The surface that this nanobody covers on a 2'-5' RNA ligase from Micromonosporaceae is built from strands, neighbouring loops and parts of helices. It combines hydrophobic side chains and exposed backbone with several arginines and aspartates. All structures and binding outcomes described here are computational predictions, and none has been measured.

The target sequence is: MRTVELVCDPALEATVRAAWDRLAAVGLPSLARNIHPTNRPHLTLAAVDAFPPGAQARLAALCAAALPLPTHLDRITVLDGSAPLVWLVRPTPALTALHAGVWAVLSAAEGRRPWHEPGRWIPHLSLALRFRDADRRRARAVAGAARPTGAFVGARSYDGETRTVTALGG

The starting nanobody sequence is: QVQLQESGGGLVQPGGSLRLSCAASGFTDDVLQTQWVRQAPGEGREWVSSIWDDGGTTYYADSVKGRFTIARDNVKNTLYLLMDSLKSDDTAVYYCARFYTEDGKWSWGQGTQVTVSS

The two are predicted to dock like this:
């Protein structure tokens, strides 16, 4: 699996990591327990099985033109499907345009994940990968009720087969 | 929970116009996004348009851009879809849906039929 991901400015990243830490401190599921060097707060724009030829260069150019992007986080909740605990991201026209551009660059990709389609996409930062919905309100109380602001300042591609990241842009 | 009810569908000739409405009853707190989705006979659901709760930022599928307008009246708790220059390919059941941040889920209406036929 290959992803296209945005990463946060240092202050917003610290805020999200603090929420990860608060969840872990009370025994709730949390990404704080993933110690792999590639683990950091991020917004996934798309996921595919493989990039089509030339896509990485096109993605890098697109992200370089769009970043940095101001962002505003919304409420913490549990999504459907794999039941991740997430901090919702309120999209802006600039973020939505970048997302739509990424989606279009990957139109020929194999295994393009349908939940990143523009009409189905709910932008978010993950706090835990599998979370019981019954604990949703406790997680919100523990991790934080704030709706912090910041910016996305970088882009990367994660390769799930090799567990490596590649910068997109610069 | 909140119930969504669509109305305003019908039979219209190509080039015609319709206005769909979606009324919500019950609680409307903590909505992040509201959208119109359509489903043609024998097809999957197709996203049509979205509006965000925070100022009315709107998005459209390429197939309807320039012809359809989404709008929301927060006082009446009603979502609208203004459809102009209708084509036979627009024939579908149209659903409204709302994403509620409290439970992280979409709620859906029952749908209203739009038929564009000469």

Residues are numbered sequentially along each chain, not by an antibody scheme. In the starting design, CDR3 hydrogen-bonds through its backbone to target T77, while its E102 pairs with target R75, R136, R137 and R140. In CDR1, D30 forms a salt bridge with target R75 and Q35 hydrogen-bonds to the backbone of target G119. In CDR2, W52 rests against target P91 and P123, and D54 pairs with target R90. Each variant is made from, and compared with, the best nanobody so far, called the reference.

The first variant combines D30Y and D103Y, and predicted affinity is essentially unchanged. Y30 gives up the salt bridge to target R75 and only grazes target D74, while Y103 lies against target R136, which D103 scarcely reached. New contacts, including a salt bridge from binder D29 to target R75, may offset the loss.

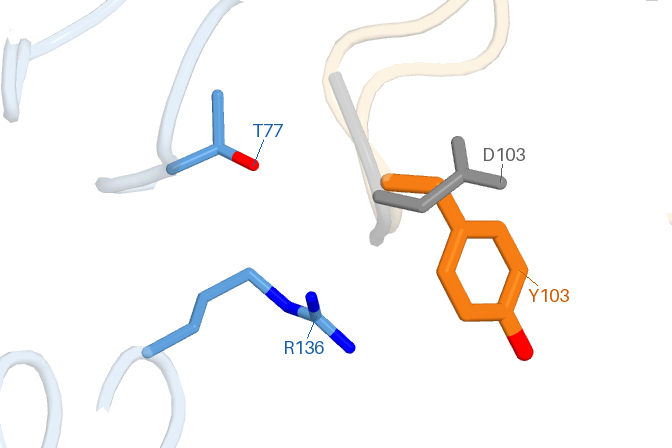
D103Y near target T77 and R136, with the old side chain in gray, the new one in orange and target residues in blue. Each close-up shows one of several predicted models, with close polar atoms joined by dashes; the discussion ignores those that don't recur across predictions.

With L32E and D53A, predicted affinity again holds level. L32 lay against target L88 and R90, and D53 brushed R90, whereas neither replacement keeps a steady contact. Binder Q35 also loses its hydrogen bond. The contacts do not explain why these losses are tolerated.

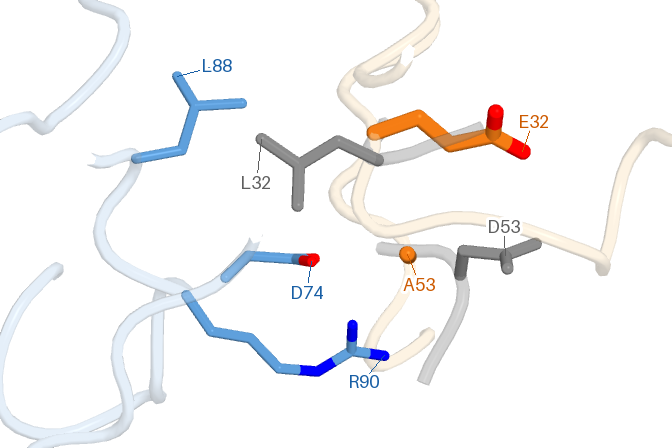
L32E and D53A beside target D74, L88 and R90.

Predicted affinity falls sharply with D103G and G104A in CDR3. G103 makes no steady contact, and A104 meets target L79 but lacks the backbone hydrogen bond from G104 to target T77. Binder F99 and T101 lose packing too. Moving a glycine plausibly reshapes the loop, although the two mutations cannot be separated here.

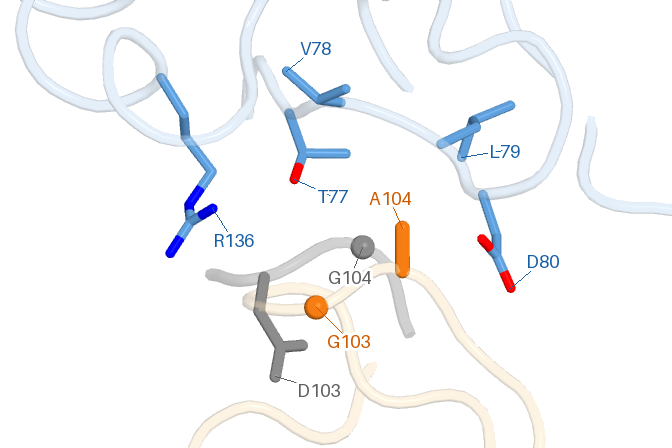
D103G and G104A with target T77, V78, L79, D80 and R136.

When D30Y is paired with K105H, predicted affinity falls. H105 keeps the lysine's packing against target D80 and adds a hydrogen bond, but target R75 loses both its salt bridge to binder D30 and its packing with binder T101. D30Y was tolerated earlier, so the cost may come from the histidine or from the absence of a substitute salt bridge.

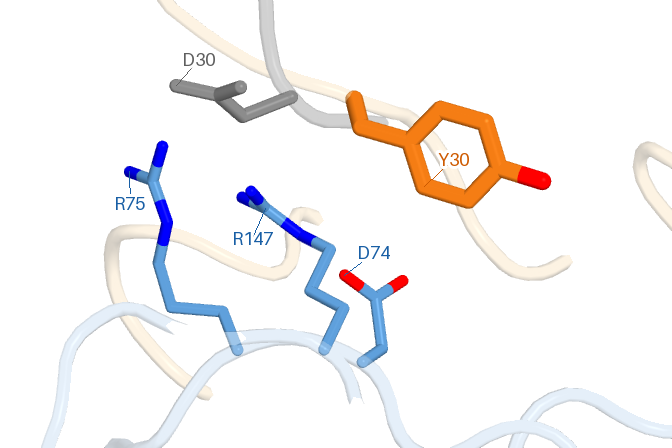
D30Y among target D74, R75 and R147.

The single CDR1 mutation Q33D lowers predicted affinity. Q33 only brushes target W121 and I122, and D33 makes similarly slight contact with target G119. A likely cause is that the negative carboxylate sits poorly near the backbone carbonyl oxygens of this target loop.

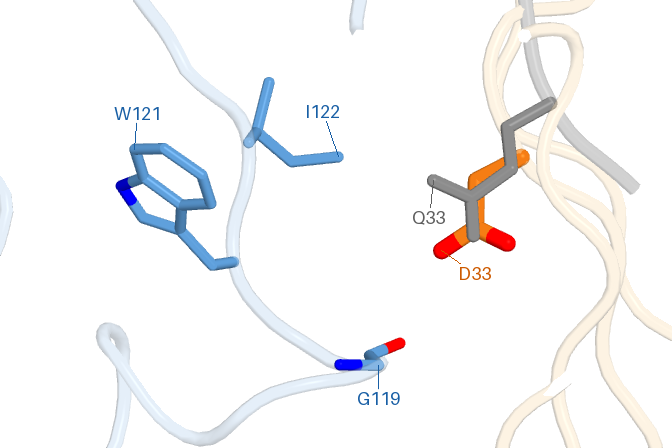
Q33D beside target G119, W121 and I122.

With Q33R at the same position, predicted affinity rises, and this variant becomes the reference. Where glutamine hardly reached the target, arginine hydrogen-bonds to the backbone of target P118, G119 and W121 and lies against G119. A long, positive hydrogen-bond donor appears to suit these carbonyls, even though binder Q35 loses its own bond to the loop.

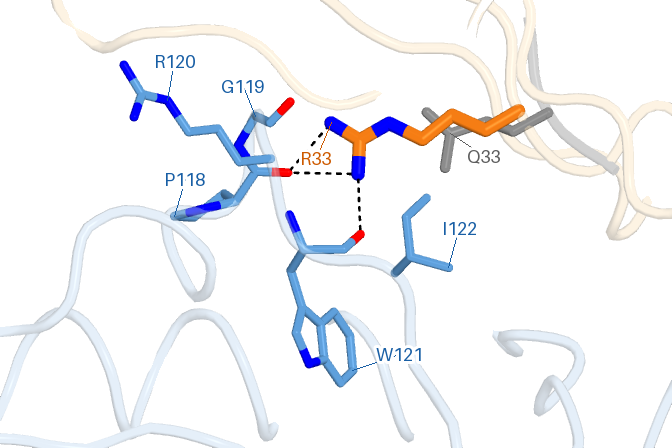
Q33R at the target loop from P118 to I122.

G104E brings a large fall in predicted affinity. The glycine's backbone bonded to target T77, but the variant cannot be placed on the target with confidence, so its contacts are unknown. Together with the earlier alanine variant, this suggests that the position needs the small size or backbone freedom of glycine.

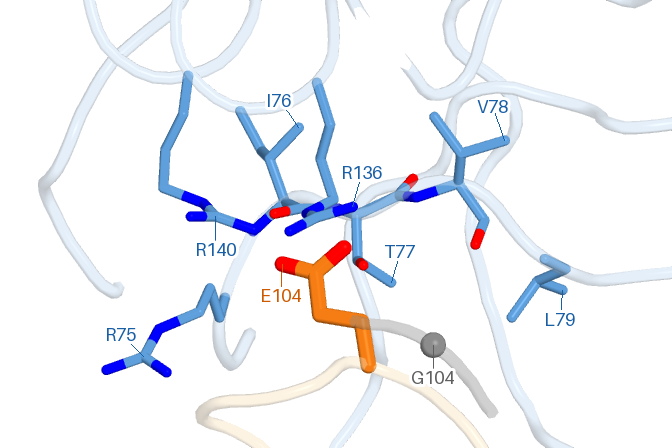
G104E laid onto the pose of the reference, near target R75 to L79, R136 and R140.

Introducing D53Y and G55S into CDR2 raises predicted affinity, and both are carried forward. Position 53 has no steady target contact before or after, whereas S55 gains packing against target P93. Elsewhere, the backbone of binder V31 bonds to target R90, binder L32 reaches target I122, and binder S50 bonds to the backbone of target G119. The gain may reflect a broader settling of the loops and cannot be assigned to either mutation.

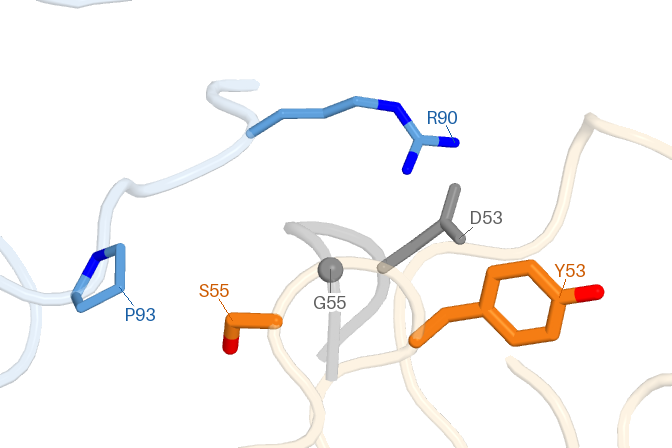
D53Y and G55S with target R90 and P93.

The reversion R33Q leaves predicted affinity about the same, so the reference keeps arginine. Q33 loses the bonds to the backbone of target P118 and W121, but binder Q35 regains its bond to target G119 and binder S50 packs there. These neighbours may compensate, which would make the advantage of arginine dependent on the surrounding sequence.

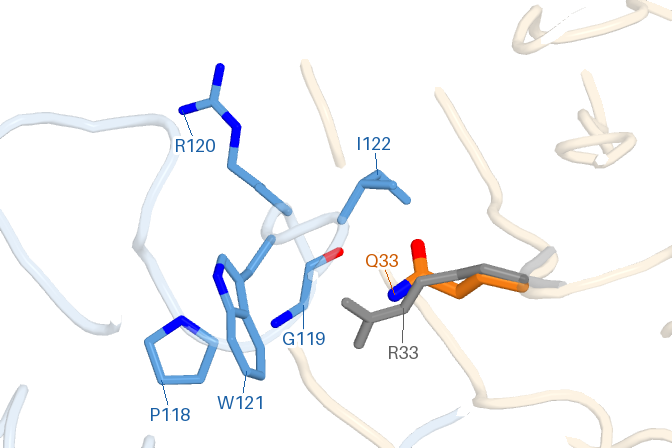
R33Q alongside target P118, G119 and W121.

Predicted affinity falls with T101S. Serine preserves the hydrogen bonds to target D74 and T77 and still touches target R75, but no longer packs against target D74 or L88. The contacts recently gained by binder V31, L32 and S50 also disappear, although others form. The threonine methyl group probably helps seat CDR3 against the strands.

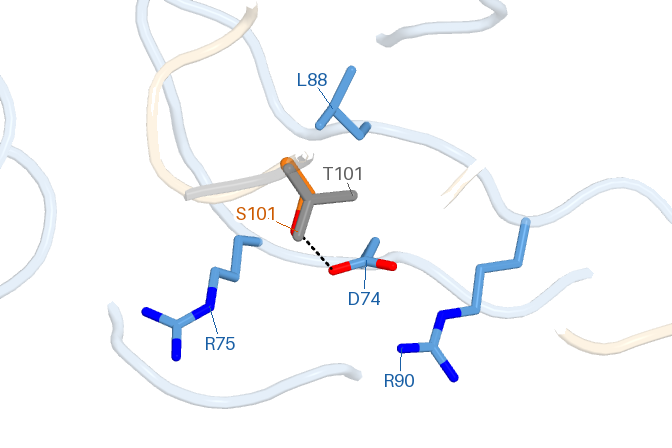
T101S among target D74, R75, L88 and R90.

For R33K with Y59T, predicted affinity rises, making this the new reference. Lysine retains the arginine's bonds to the backbone of target P118 and W121. Y59 had been lying against target P118 and G119, whereas T59 only skims target T96. Binder W47 now meets target P118 and binder Q35 bonds to target G119, so the smaller residue may make room for its neighbours, though neither mutation is tested alone.

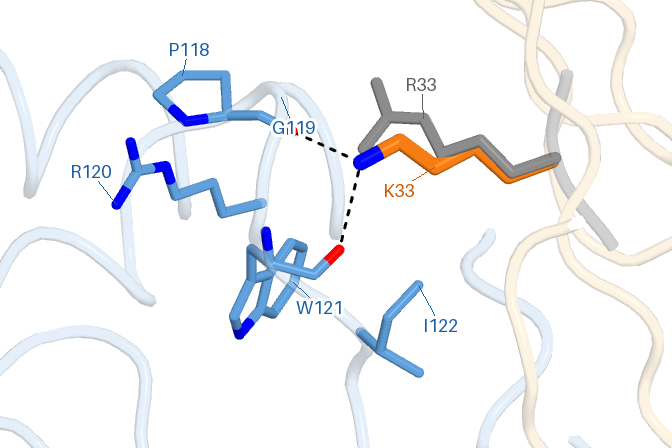
R33K at the target loop from P118 to I122.

L32Q and D54Y together produce no clear change in predicted affinity. Q32 trades packing against target R90 for a hydrogen bond to the backbone of target V89. Y54 stays against R90 without the salt bridge, and binder V31 loses its bond to that arginine. The exchanges appear roughly to balance.

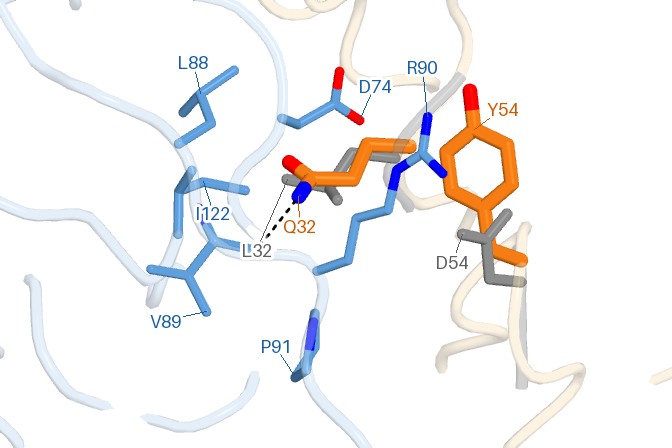
L32Q and D54Y near target L88, V89, R90 and P91.

Combining T101D with D103G makes predicted affinity fall steeply. D101 forms a salt bridge with target R75, but it sits close to the like charge of target D74 and loses the threonine's packing and its backbone bond to target T77. G103 gains a backbone bond to target R136. Repulsion and lost packing are plausible causes, although D103G, present in an earlier steep fall, may contribute.

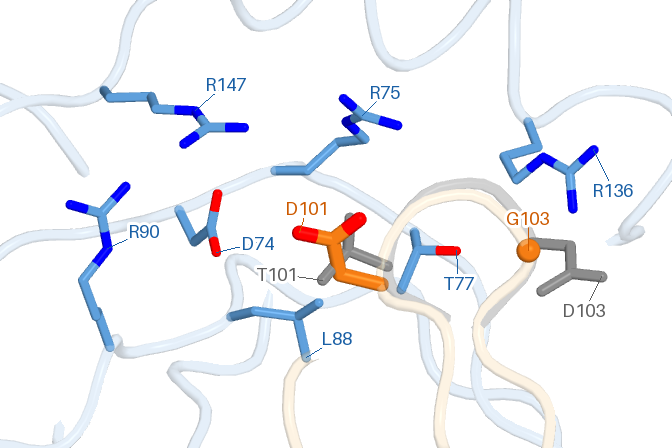
T101D and D103G with target D74, R75, T77, L88 and R136.

After the charge reversal K105D, predicted affinity stays about level. The lysine packed against target D80 and formed a salt bridge with it, while the aspartate places a like charge nearby. The contacts do not account for this tolerance, though solvent may screen the pair.

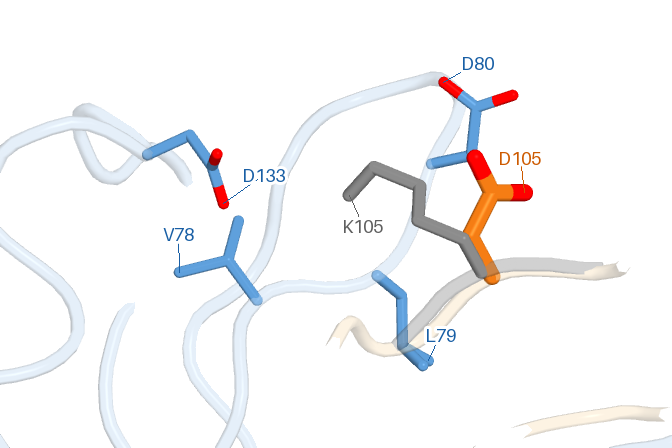
K105D beside target V78, L79, D80 and D133.

A variant carrying D54S and D103R matches the reference in predicted affinity. S54 replaces the salt bridge and packing at target R90 with a hydrogen bond, and R103 remains as marginal to the interface as D103. Binder D30 gains a salt bridge to target R147. Neither of the replaced negative charges seems essential.

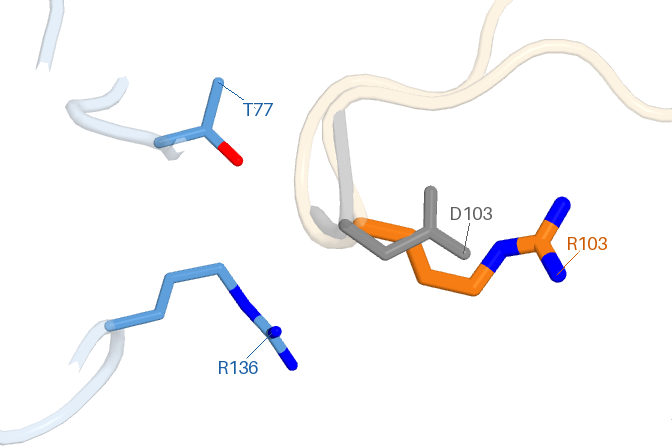
D103R near target T77 and R136.

Predicted affinity hardly moves with D54Y and S55D. Y54 loses the salt bridge to target R90 but keeps the packing and adds a hydrogen bond to target H72. D55 only brushes target P93, against which serine packed. The new bond may make up for these losses and for hydrogen bonds lost at binder V31 and T101.

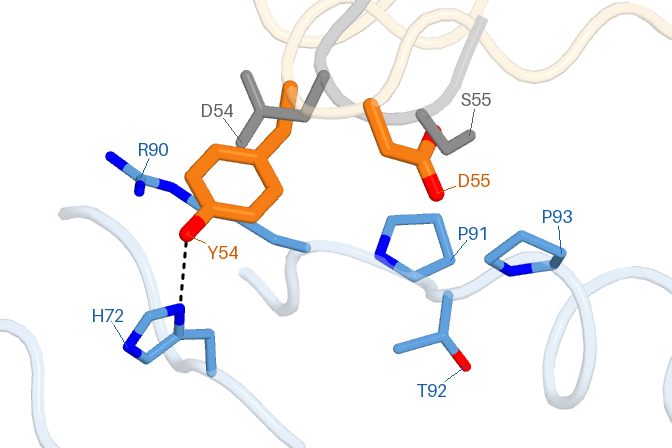
D54Y and S55D with target H72 and R90 to P93.

With W52I and K105R, predicted affinity falls. The tryptophan spanned target P91, W121 and P123, whereas isoleucine reaches only P91. R105 stays against target D80 but shifts its salt bridge to target D133, and binder D30, V31 and D54 lose contacts. Since position 105 tolerated a charge reversal, loss of the broad aromatic ring is the likelier cause.

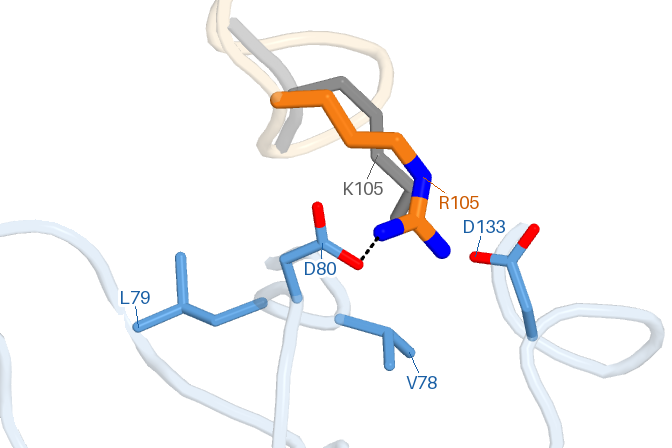
K105R among target V78, L79, D80 and D133.

Q35Y together with T101F lowers predicted affinity greatly. Y35 loses the glutamine's hydrogen bond to the backbone of target G119. F101 lies against target D74, R75, L88 and R90, but lacks the threonine's hydrogen bonds to target R75 and T77. Either bulky ring may push polar partners apart.

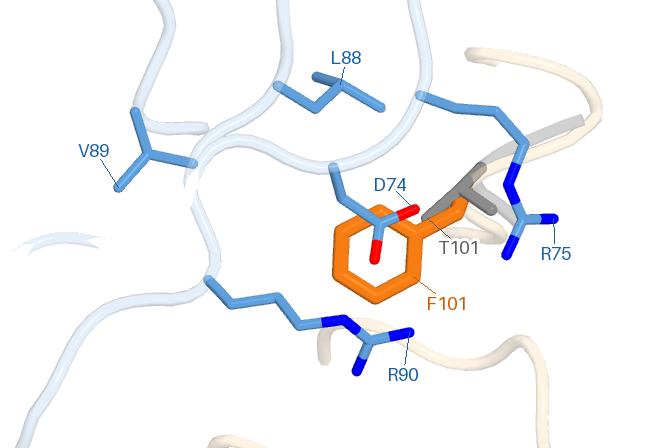
T101F beside target D74, R75, L88 and R90.

The best design overall is the reference established by R33K and Y59T. It differs from the start by Q33K, D53Y, G55S and Y59T, its predicted affinity is far higher, and its interface is modelled with confidence.

Its sequence is: QVQLQESGGGLVQPGGSLRLSCAASGFTDDVLKTQWVRQAPGEGREWVSSIWYDSGTTTYADSVKGRFTIARDNVKNTLYLLMDSLKSDDTAVYYCARFYTEDGKWSWGQGTQVTVSS

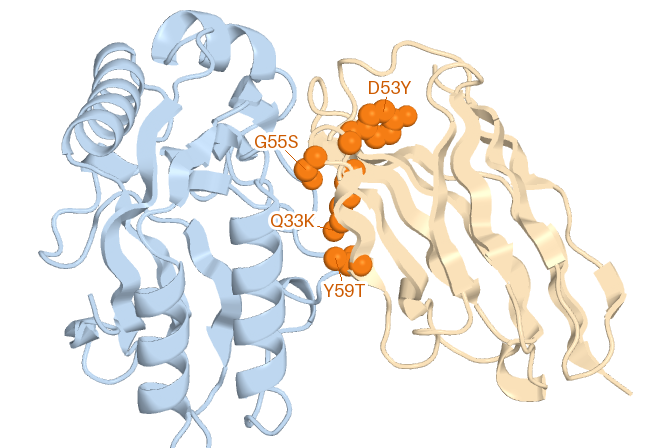
The whole final complex, with the target in pale blue, the binder in pale orange and side chains that differ from the start as orange spheres.

Against this target, the predictions favor a CDR3 that fits closely along the strands and bonds through its backbone to target T77. Threonine suits binder position 101, apparently because it offers both a hydroxyl and compact packing against target L88, and glycine is preferred at 104. Binder E102 pairs with target R136, R137 and R140, while binder F99 and W106 cover the hydrophobic patch of target L79, L88 and I122. These binder residues are never varied, so their importance is inferred from contacts alone.

Near the target loop from P118 to P123, the favored binder has a large aromatic residue at 52 and hydrogen-bond donors facing the backbone: glutamine at 35, and lysine or arginine at 33, where glutamine can also serve in some settings. Y53, S55 and T59 accompany predicted gains without being tested singly, and binder positions 32, 54, 103 and 105 each accept some quite different side chains. The predictions disfavor aspartate at 33, serine at 101 and glutamate at 104. On the less direct evidence of paired mutations, they also argue against an acidic or bulky residue at 101, glycine at 103, alanine at 104, tyrosine at 35 and a smaller side chain at 52.